# Variants of an antibody Fv against an Actinomycetes DNA-binding protein

Target, a DNA-binding protein from Actinomycetes (possibly one domain of it): MRTCVGCRKRELAAELIKMSARPDGDDGYVVVVDTAGNLPGRGAWLHPDQDCLATAIRRRAIARALRIAGSPDTTGVAEQLELLDGPSNRTGSNEHEHTVKSR

Starting Fv: VH: EVQLVESGAEVKKPGSSVKVSCKASGYTFTYYPIHWVRQAPGQGLEWMGGIALFYNTAYYAQKFQGRVTITADESTSTAYMELSSLRSEDTAVYYCARTGPNARGAFGVWGQGTTVTVSS VL: QSALTQPASVSGSLGQSVTISCTGTSSDIGGYDSVSWYQQHPGKAPNLMIYEDKRLSGVSNRFSGSKSGNTASLTISGLQAEDEADYYCSSITDSKERVFGGGTKLTVL

In silico complex, binder last:
């Protein structure tokens, strides 16, 4: 069970995406989706939807959960979630995706 | 150095398909989506669609829905765009592009472009 | 027809300033943070210059962007010969499509 940093509901980990921070240049961080769950450092968990992301950004919950300073770059996660709002071609994954992604 | 390198020029007949590749390097491929933008000779830029790599999920501009398929292979850091049922109006340069950090909706990195010529 | 309207051409003399406009509907041009500007020289890929009225690192301070209502503007001051190029605005619409203006050819006299 994990807590979504946006809406604060507890969910099975499979219902959430794990976000991690990676260094970006000298002093910054980029927030990325850790689909394999193997990136070092703390994770932050989120429903894969725009409302939860917007709430988490507004509350600065992502940086707090990841224990990093400043305002990390969330552009990559935000844009990838926007693409999920339209019709999709999910052929790359089957795997159903338990732990295997696609793509 | 972040780079996107596209496959070479193609000459195609009407009714066929073309598949353009876009190999990314200098960053972790799944961190940002890849988009496709084309430009017909003497014309402007036209967004075709993009792919969210952490779910391998594509979204298409309404104009191209049904004719374009965007895919990716994480193991080779390569995205693909396939356009089917080609017509002479599809003659264009096809670019792949990635957004820049902290630059939502802004394409900071571009491939060199792939010229596709459709002629009989 | 493009979702964003730009003048087909503008011109200016060396050292002068020009402004290129980009106008759409409220649904096409979106919020302030969705407008970007690209420069394209012949035979080259587009190059991002401005997003959300901010310059990209390495872009000259002669380039500036602004937005008022549904019109975004790119201003280029101190025109130089290398500024001669095509310029495109772009936005994310309410339906999440990325759209481009029709482009503006800048001629430096």
């Amino acid at each position: 069970m994990r807590t979504c940093v946006g809406c604060r509901k507890r969910e099975l980990a499979a219902e959430l995406i794990k976000m991690s921070a990676r260094p970006d240049g000298d002093d910054g961080y980029v927030v990325v989706v850790d689909t394999a769950g193997n990136l070092p450092g703390r994770g932050a968990w989120l429903h894969p939807d725009q409302d939860c992301l917007a709430t988490a950004i507004r509350r600065r919950a992502i940086a707090r959960a990841l224990r990093i300073a400043g305002s990390p770059d969330t552009t990559g996660v935000a844009e990838q979630l926007e693409l999920l709002d339209g019709p999709s071609n999910r052929t790359g994954s089957n795997e159903h995706e338990h732990t295997v992604k696609s793509r | 150095e972040v780079q996107l390198v596209e496959s070479g020029a193609e000459v195609k007949k009407p009714g066929s398909s073309v598949k353009v590749s876009c190999k990314a390097s200098g960053y972790t491929f799944t961190y940002y989506p890849i988009h496709w933008v084309r430009q017909a000779p003497g014309q402007g830029l036209e967004w075709m669609g993009g792919i969210a790599l952490f779910y391998n999920t594509a979204y298409y501009a309404q104009k191209f829905q049904g004719r374009v398929t965007i895919t990716a292979d994480e193991s080779t850091s390569t995205a693909y765009m396939e356009l089917s049922s080609l017509r002479s109006e599809d003659t264009a340069v096809y670019y792949c592009a990635r957004t820049g950090p902290n630059a939502r909706g802004a394409f900071g990195v571009w491939g060199q472009g792939t010229t596709v010529t459709v002629s009989s | 027809q493009s979702a964003l309207t730009q003048p087909a051409s503008v011109s200016g003399s060396l050292g002068q300033s020009v402004t290129i406009s980009c106008t759409g509907t409220s649904s096409d041009i979106g919020g302030y943070d969705s407008v970007s500007w690209y420069q394209q020289h012949p035979g080259k890929a587009p190059n991002l210059m401005i997003y959300e009225d901010k310059r990209l690192s390495g872009v000259s301070n002669r380039f500036s962007g602004s937005k008022s209502g549904n019109t975004a503007s790119l201003t280029i001051s101190g025109l130089q010969a290398e500024d001669e190029a095509d310029y495109y605005c772009s936005s994310i619409t309410d339906s999440k499509e990325r759209v481009f203006g029709g482009g503006t050819k800048l001629t430096v006299l």

The site centres on a helical stretch of the target from T75 to L84, which presents acidic E79 and E82, polar Q80, and leucines L81, L83 and L84. Strand residues I17, R22, V30, V32 and V33, helical Q50, and loop residues including D73 and G86 lie around it. Numbering is sequential along each chain and follows no antibody scheme. All interfaces here are predicted, and all differences in binding are computed rather than measured.

Step 1. The variant with heavy-chain G100P and light-chain I92L, set against the starting design, is predicted to be a much stronger binder. The start cannot be placed reliably on the target, whereas here light-chain L92 rests against target E82 and heavy-chain P100 grazes target T75. Proline may stiffen CDR-H3 where glycine leaves it flexible, but the two contributions cannot be separated. This variant becomes the incumbent.

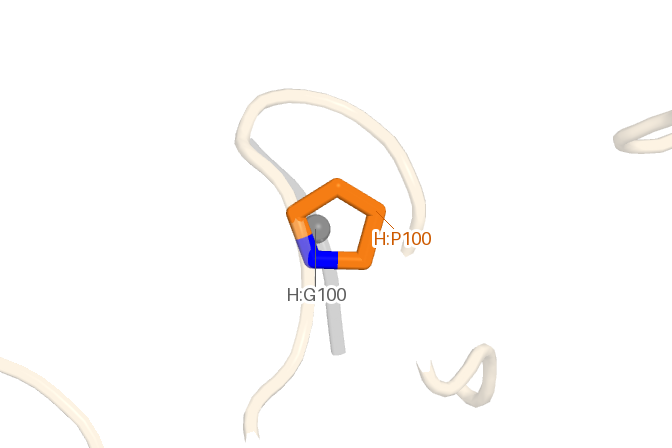
Heavy-chain G100P, with old in gray and new in orange; target residues, blue in the close-ups, are too distant to appear here. Here and below, any dashes link polar atoms that lie close in one sampled model; the description keeps to bonds found in a majority of the models.

Step 2. Heavy-chain P33N with light-chain S95I greatly weakens predicted binding. In the incumbent, heavy-chain P33 in CDR-H1 lies against target E79 and Q80, while light-chain S95 has no lasting contact. The variant has no reliable placement, perhaps because asparagine lacks the compact, rigid ring that fits against the helix. Neither change is kept.

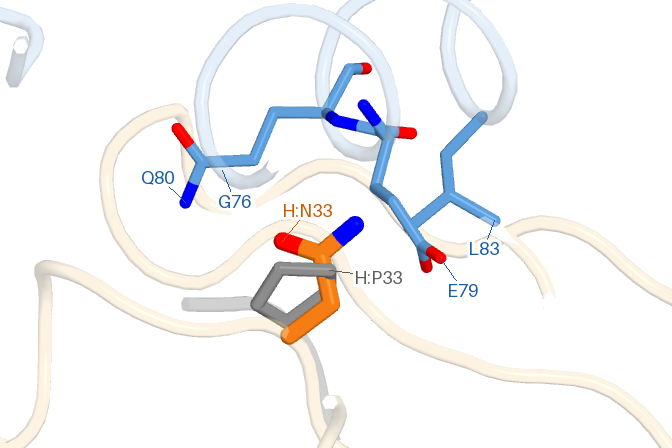
Heavy-chain P33N, overlaid on the earlier pose, with target G76, E79, Q80 and L83.

Step 3. In modelled binding, heavy-chain T57K with light-chain R98V is a large setback from the incumbent. Heavy-chain T57 only brushes target K101, but light-chain R98 in CDR-L3 forms salt bridges with target E79 and E82. Valine cannot pair with these acids, which may explain why no dependable pose emerges. Both changes are dropped.

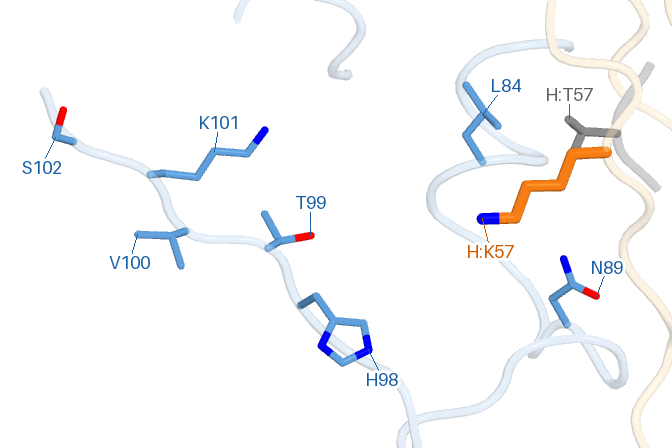
Heavy-chain T57K near target L84, N89 and K101.

Step 4. Computationally, the Fv carrying heavy-chain Y31R and G105L binds far less favorably than the incumbent, which stands. Heavy-chain Y31 ordinarily leans on target R22 and V32, and heavy-chain G105 makes a backbone hydrogen bond to target E79. The variant's position is uncertain; its arginine could repel target R22, and its leucine could crowd the helix.

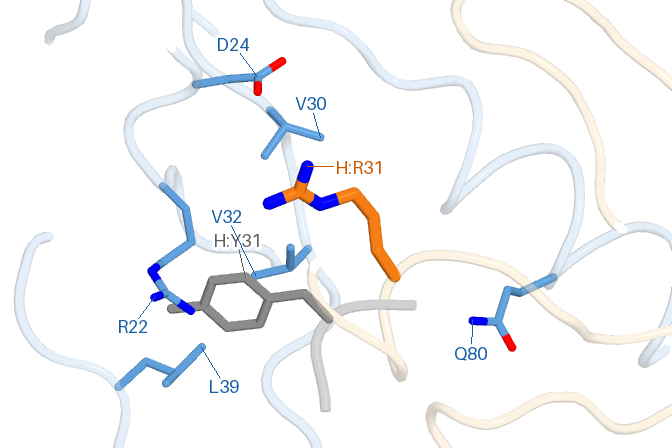
Heavy-chain Y31R among target R22, V30, V32 and Q80.

Step 5. The change is heavy-chain F54V, and the predicted hold on the target is tighter. In CDR-H2, valine keeps phenylalanine's contacts with target V33 and Q80 and adds a backbone hydrogen bond to the latter, as does heavy-chain L53. Heavy-chain H35 and Y59 now reach target L83 and G86, respectively. The smaller side chain probably lets the loop seat more closely, and it is carried forward.

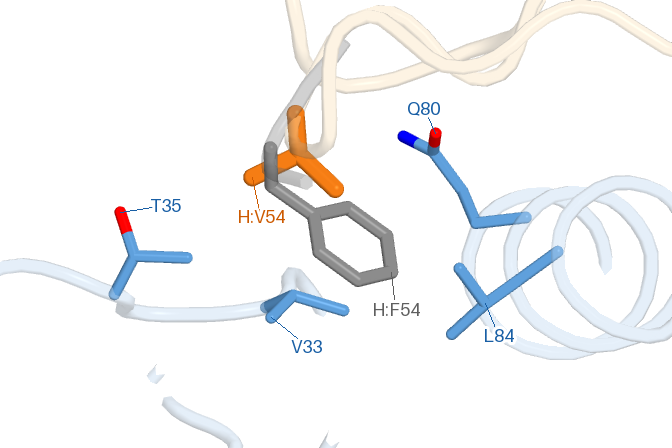
Heavy-chain F54V beside target V33, T35, Q80 and L84.

Step 6. The variant with heavy-chain Y32Q and light-chain R98N is predicted to be a much weaker binder than the incumbent and is discarded. Heavy-chain Y32 contacts target V30 and G76 and hydrogen-bonds to D73, while light-chain R98 pairs with target E79 and E82. Without them no trustworthy pose forms. Lost charge is again a plausible cause, but so is the lost ring.

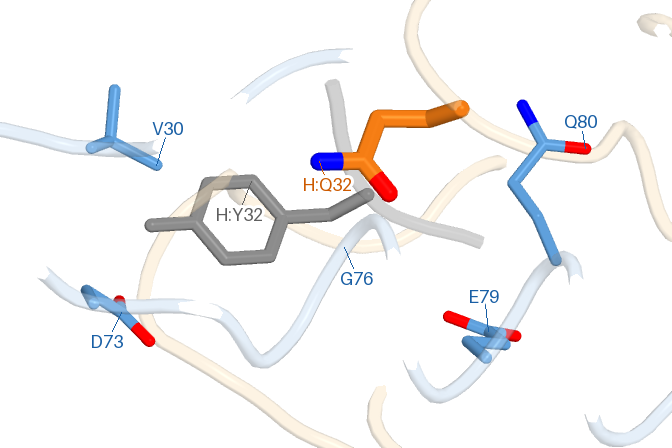
Heavy-chain Y32Q with target V30, D73 and G76.

Step 7. Heavy-chain Y31F with Y55D sharply weakens computed binding, and neither is retained. Heavy-chain F31 loses the hydrogen bond to target R22 and the V30 contact, though it gains L39 and a backbone hydrogen bond to Q80. Heavy-chain D55 merely skims target L84 and R103, whereas tyrosine sits against L84. A charge beside this leucine is probably costly, and new contacts from heavy-chain A52 and Y59 do not compensate.

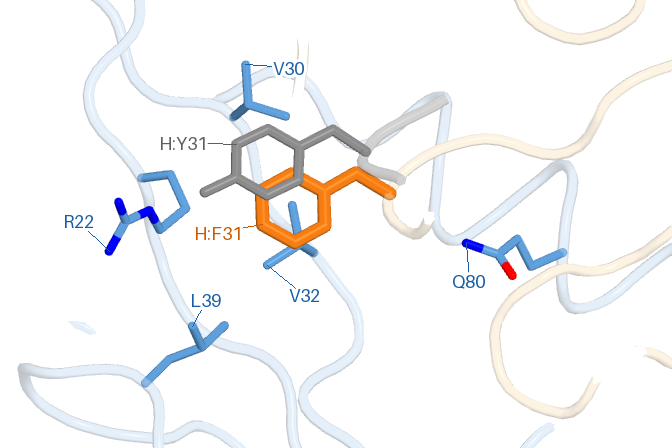
Heavy-chain Y31F facing target R22, V30, V32, L39 and Q80.

Step 8. In predicted binding, heavy-chain T57I with T99L falls far behind the incumbent, which remains. Heavy-chain T57 nestles against target L84, and heavy-chain T99 against target T75 and E79; their replacements hardly reach L84 and E79. The pose shifts, and although light-chain K96 meets target G86, heavy-chain H35 loses its hydrogen bond to target E79 and heavy-chain N102 its packing against target D73 and backbone bond to T75. One or both replacements may be too bulky.

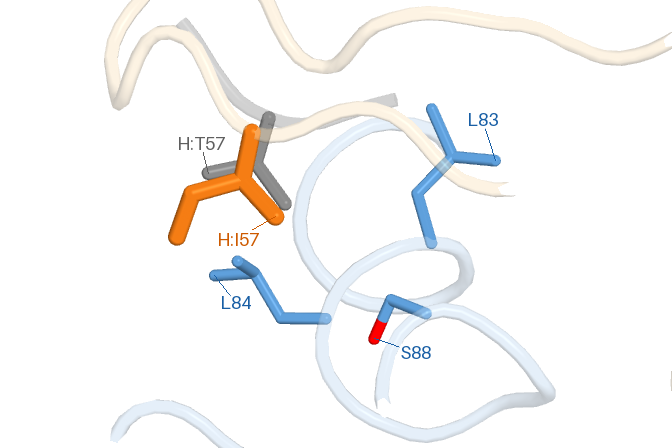
Heavy-chain T57I near target L83, L84 and S88.

Step 9. Computationally, the Fv carrying heavy-chain Y31K and R104Y binds far less favorably than the incumbent and is set aside. Heavy-chain R104 in CDR-H3 normally hydrogen-bonds to target Q50, lies along A78 and forms a salt bridge with E82. Tyrosine removes that charge, while lysine replaces a ring that engages target R22, V30 and V32. Either could account for the lack of a settled pose.

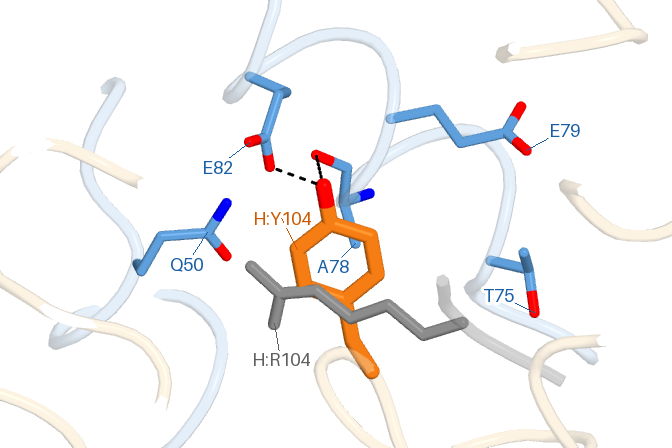
Heavy-chain R104Y with target Q50, A78 and E82.

Step 10. The change is heavy-chain R104L alone, and the modelled hold is looser. Leucine makes contact with target A78 and E79 but offers neither the hydrogen bond to Q50 nor the salt bridge to E82. Packing apparently cannot replace arginine's polar end, so the incumbent stays.

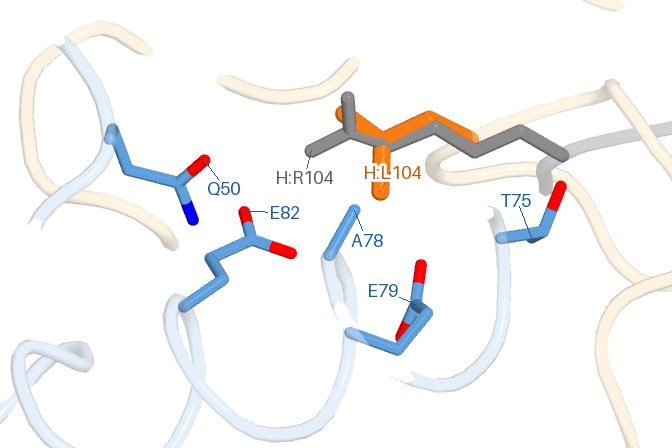
Heavy-chain R104L with target Q50, A78, E79 and E82.

Step 11. The heavy-chain Y55F variant, set against the incumbent, is predicted to be a stronger binder and replaces it. Tyrosine contacts only target L84, whereas phenylalanine also meets I17, V33, Q80 and L81. Removing the hydroxyl likely lets the ring settle into this largely hydrophobic patch between strands and helix, consistent with the poor result of the aspartate-containing variant in step 7.

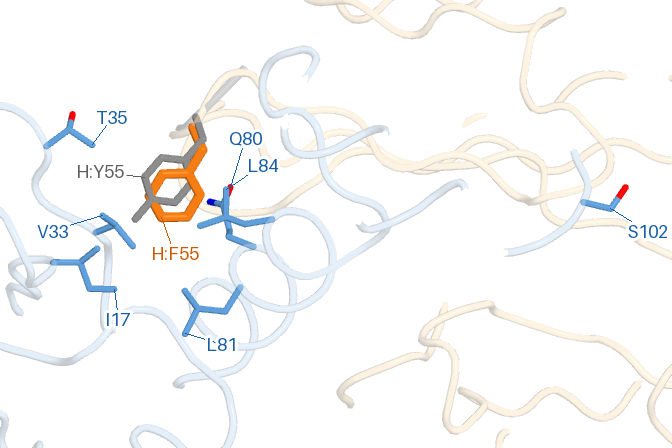
Heavy-chain Y55F among target I17, V33, Q80, L81 and L84.

Step 12. Heavy-chain L53T with Y59L strengthens predicted binding, and both are carried forward. Heavy-chain T53 keeps the backbone hydrogen bond to target Q80 and adds another, presumably through its hydroxyl. Heavy-chain L59 retains target L83 and G86 but gives up P87. The added bond is a plausible source of the gain, although neither change is tested alone.

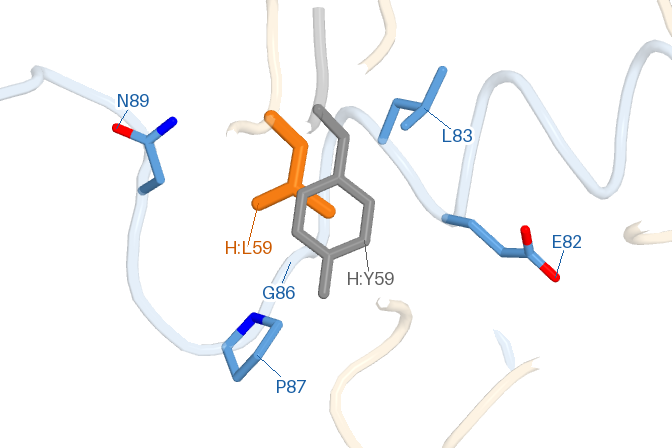
Heavy-chain Y59L beside target L83, G86 and P87.

Step 13. In computed binding, heavy-chain A103V with R104V is a loss relative to the incumbent, which is kept. Heavy-chain position 103 trades a backbone hydrogen bond to target T75 for a glancing contact. Heavy-chain V104 touches target T75 in place of Q50, A78 and E82, and light-chain R98 also loses its salt bridge to target E82. Depriving that acid of both partners probably contributes.

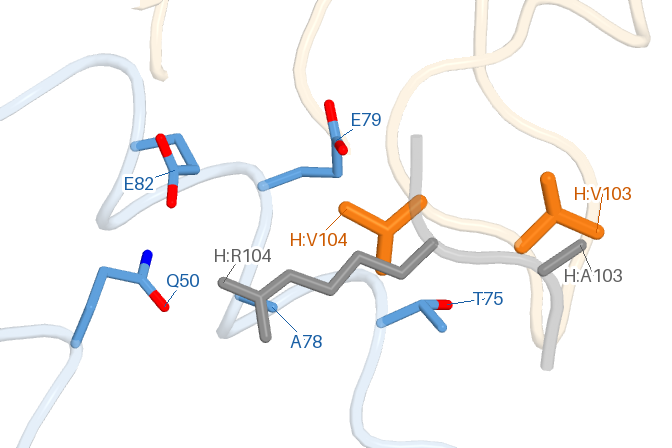
Heavy-chain A103V and R104V with target Q50, T75, A78 and E82.

Step 14. Computationally, the Fv carrying heavy-chain T30S binds comparably to the incumbent. Both threonine and serine make a backbone hydrogen bond to target Q80, so the methyl group appears to matter little. Threonine stays.

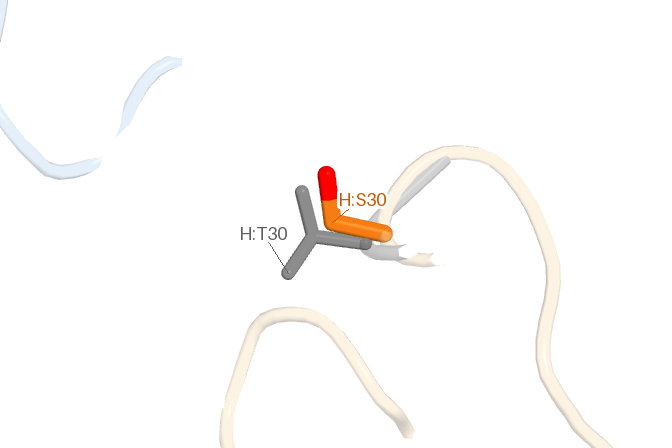
Heavy-chain T30S, with no target residue near enough to draw.

Step 15. The changes are heavy-chain L59Y and T99V, and the predicted hold is about the same, so neither is adopted. The restored tyrosine regains target P87, while valine keeps threonine's packing against target T75 and E79 but not its hydrogen bond to E79. Valine is close to threonine in size, unlike the leucine of step 8. Both effects may be small, or they may cancel.

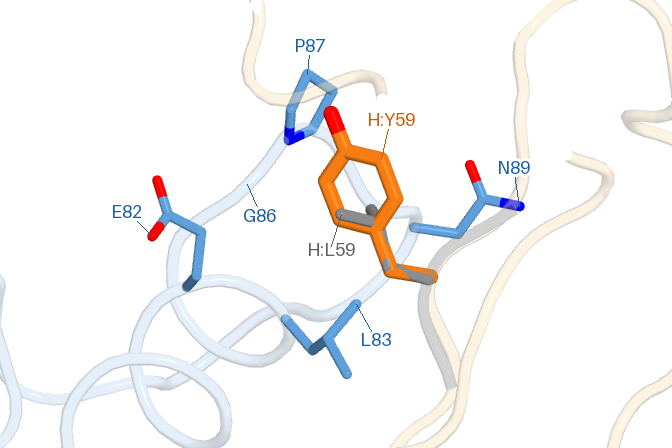
Heavy-chain L59Y beside target L83, G86 and P87.

Step 16. The variant with heavy-chain V54F and R104K is predicted to be a weaker binder than the incumbent and is not kept. Lysine preserves the salt bridge to target E82 but not the hydrogen bond to Q50. Heavy-chain F54 reaches target V33, D34 and R103, while heavy-chain F55 loses target V33 and heavy-chain Y32 its hydrogen bond to target D73. Crowding by the ring would agree with step 5, though lysine may share the cost.

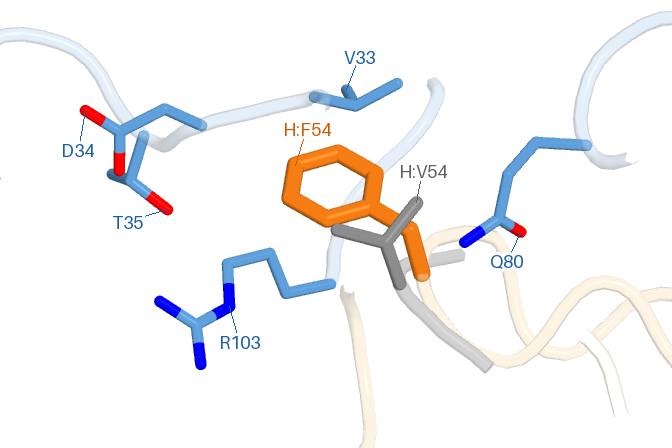
Heavy-chain V54F among target V33, D34, Q80 and R103.

The best design overall is that of step 12, which is predicted to bind far better than the start and has a confidently modelled interface. It carries heavy-chain L53T, F54V, Y55F, Y59L and G100P, and light-chain I92L.

Final Fv: VH: EVQLVESGAEVKKPGSSVKVSCKASGYTFTYYPIHWVRQAPGQGLEWMGGIATVFNTALYAQKFQGRVTITADESTSTAYMELSSLRSEDTAVYYCARTPPNARGAFGVWGQGTTVTVSS VL: QSALTQPASVSGSLGQSVTISCTGTSSDIGGYDSVSWYQQHPGKAPNLMIYEDKRLSGVSNRFSGSKSGNTASLTISGLQAEDEADYYCSSLTDSKERVFGGGTKLTVL

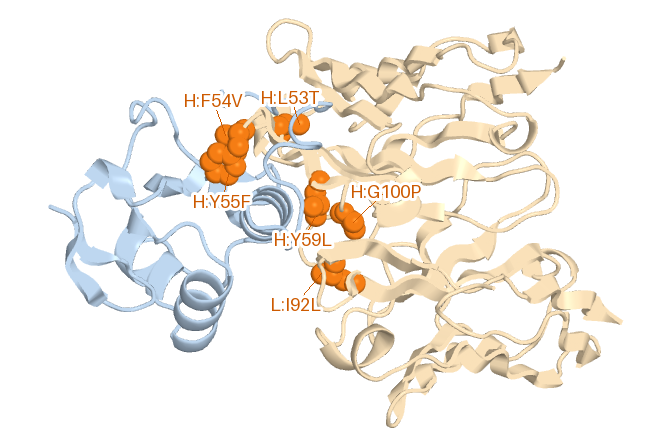
The final complex, with the target pale blue, the binder pale orange and side chains that differ from the start as orange spheres.

For this target, the predictions favor positive charge facing the helix's E79 and E82. Heavy-chain position 104 suits arginine, which reaches both target E82 and Q50. Light-chain R98 pairs with both acids, though its importance is inferred only from paired changes. At the hydrophobic patch around target V33 and L84, single changes favor a compact valine at heavy-chain 54 and phenylalanine at heavy-chain 55.

With less direct support, the predictions favor a small hydrogen-bonding residue at heavy-chain 53 for target Q80, tyrosines at heavy-chain 31 and 32 for target R22 and D73, prolines at heavy-chain 33 and 100, and leucine at light-chain 92. Heavy-chain 30 and 59 appear more tolerant. They disfavor removing either arginine or placing a polar group at heavy-chain 55, and probably also added bulk at heavy-chain 54, 57, 99 or 105.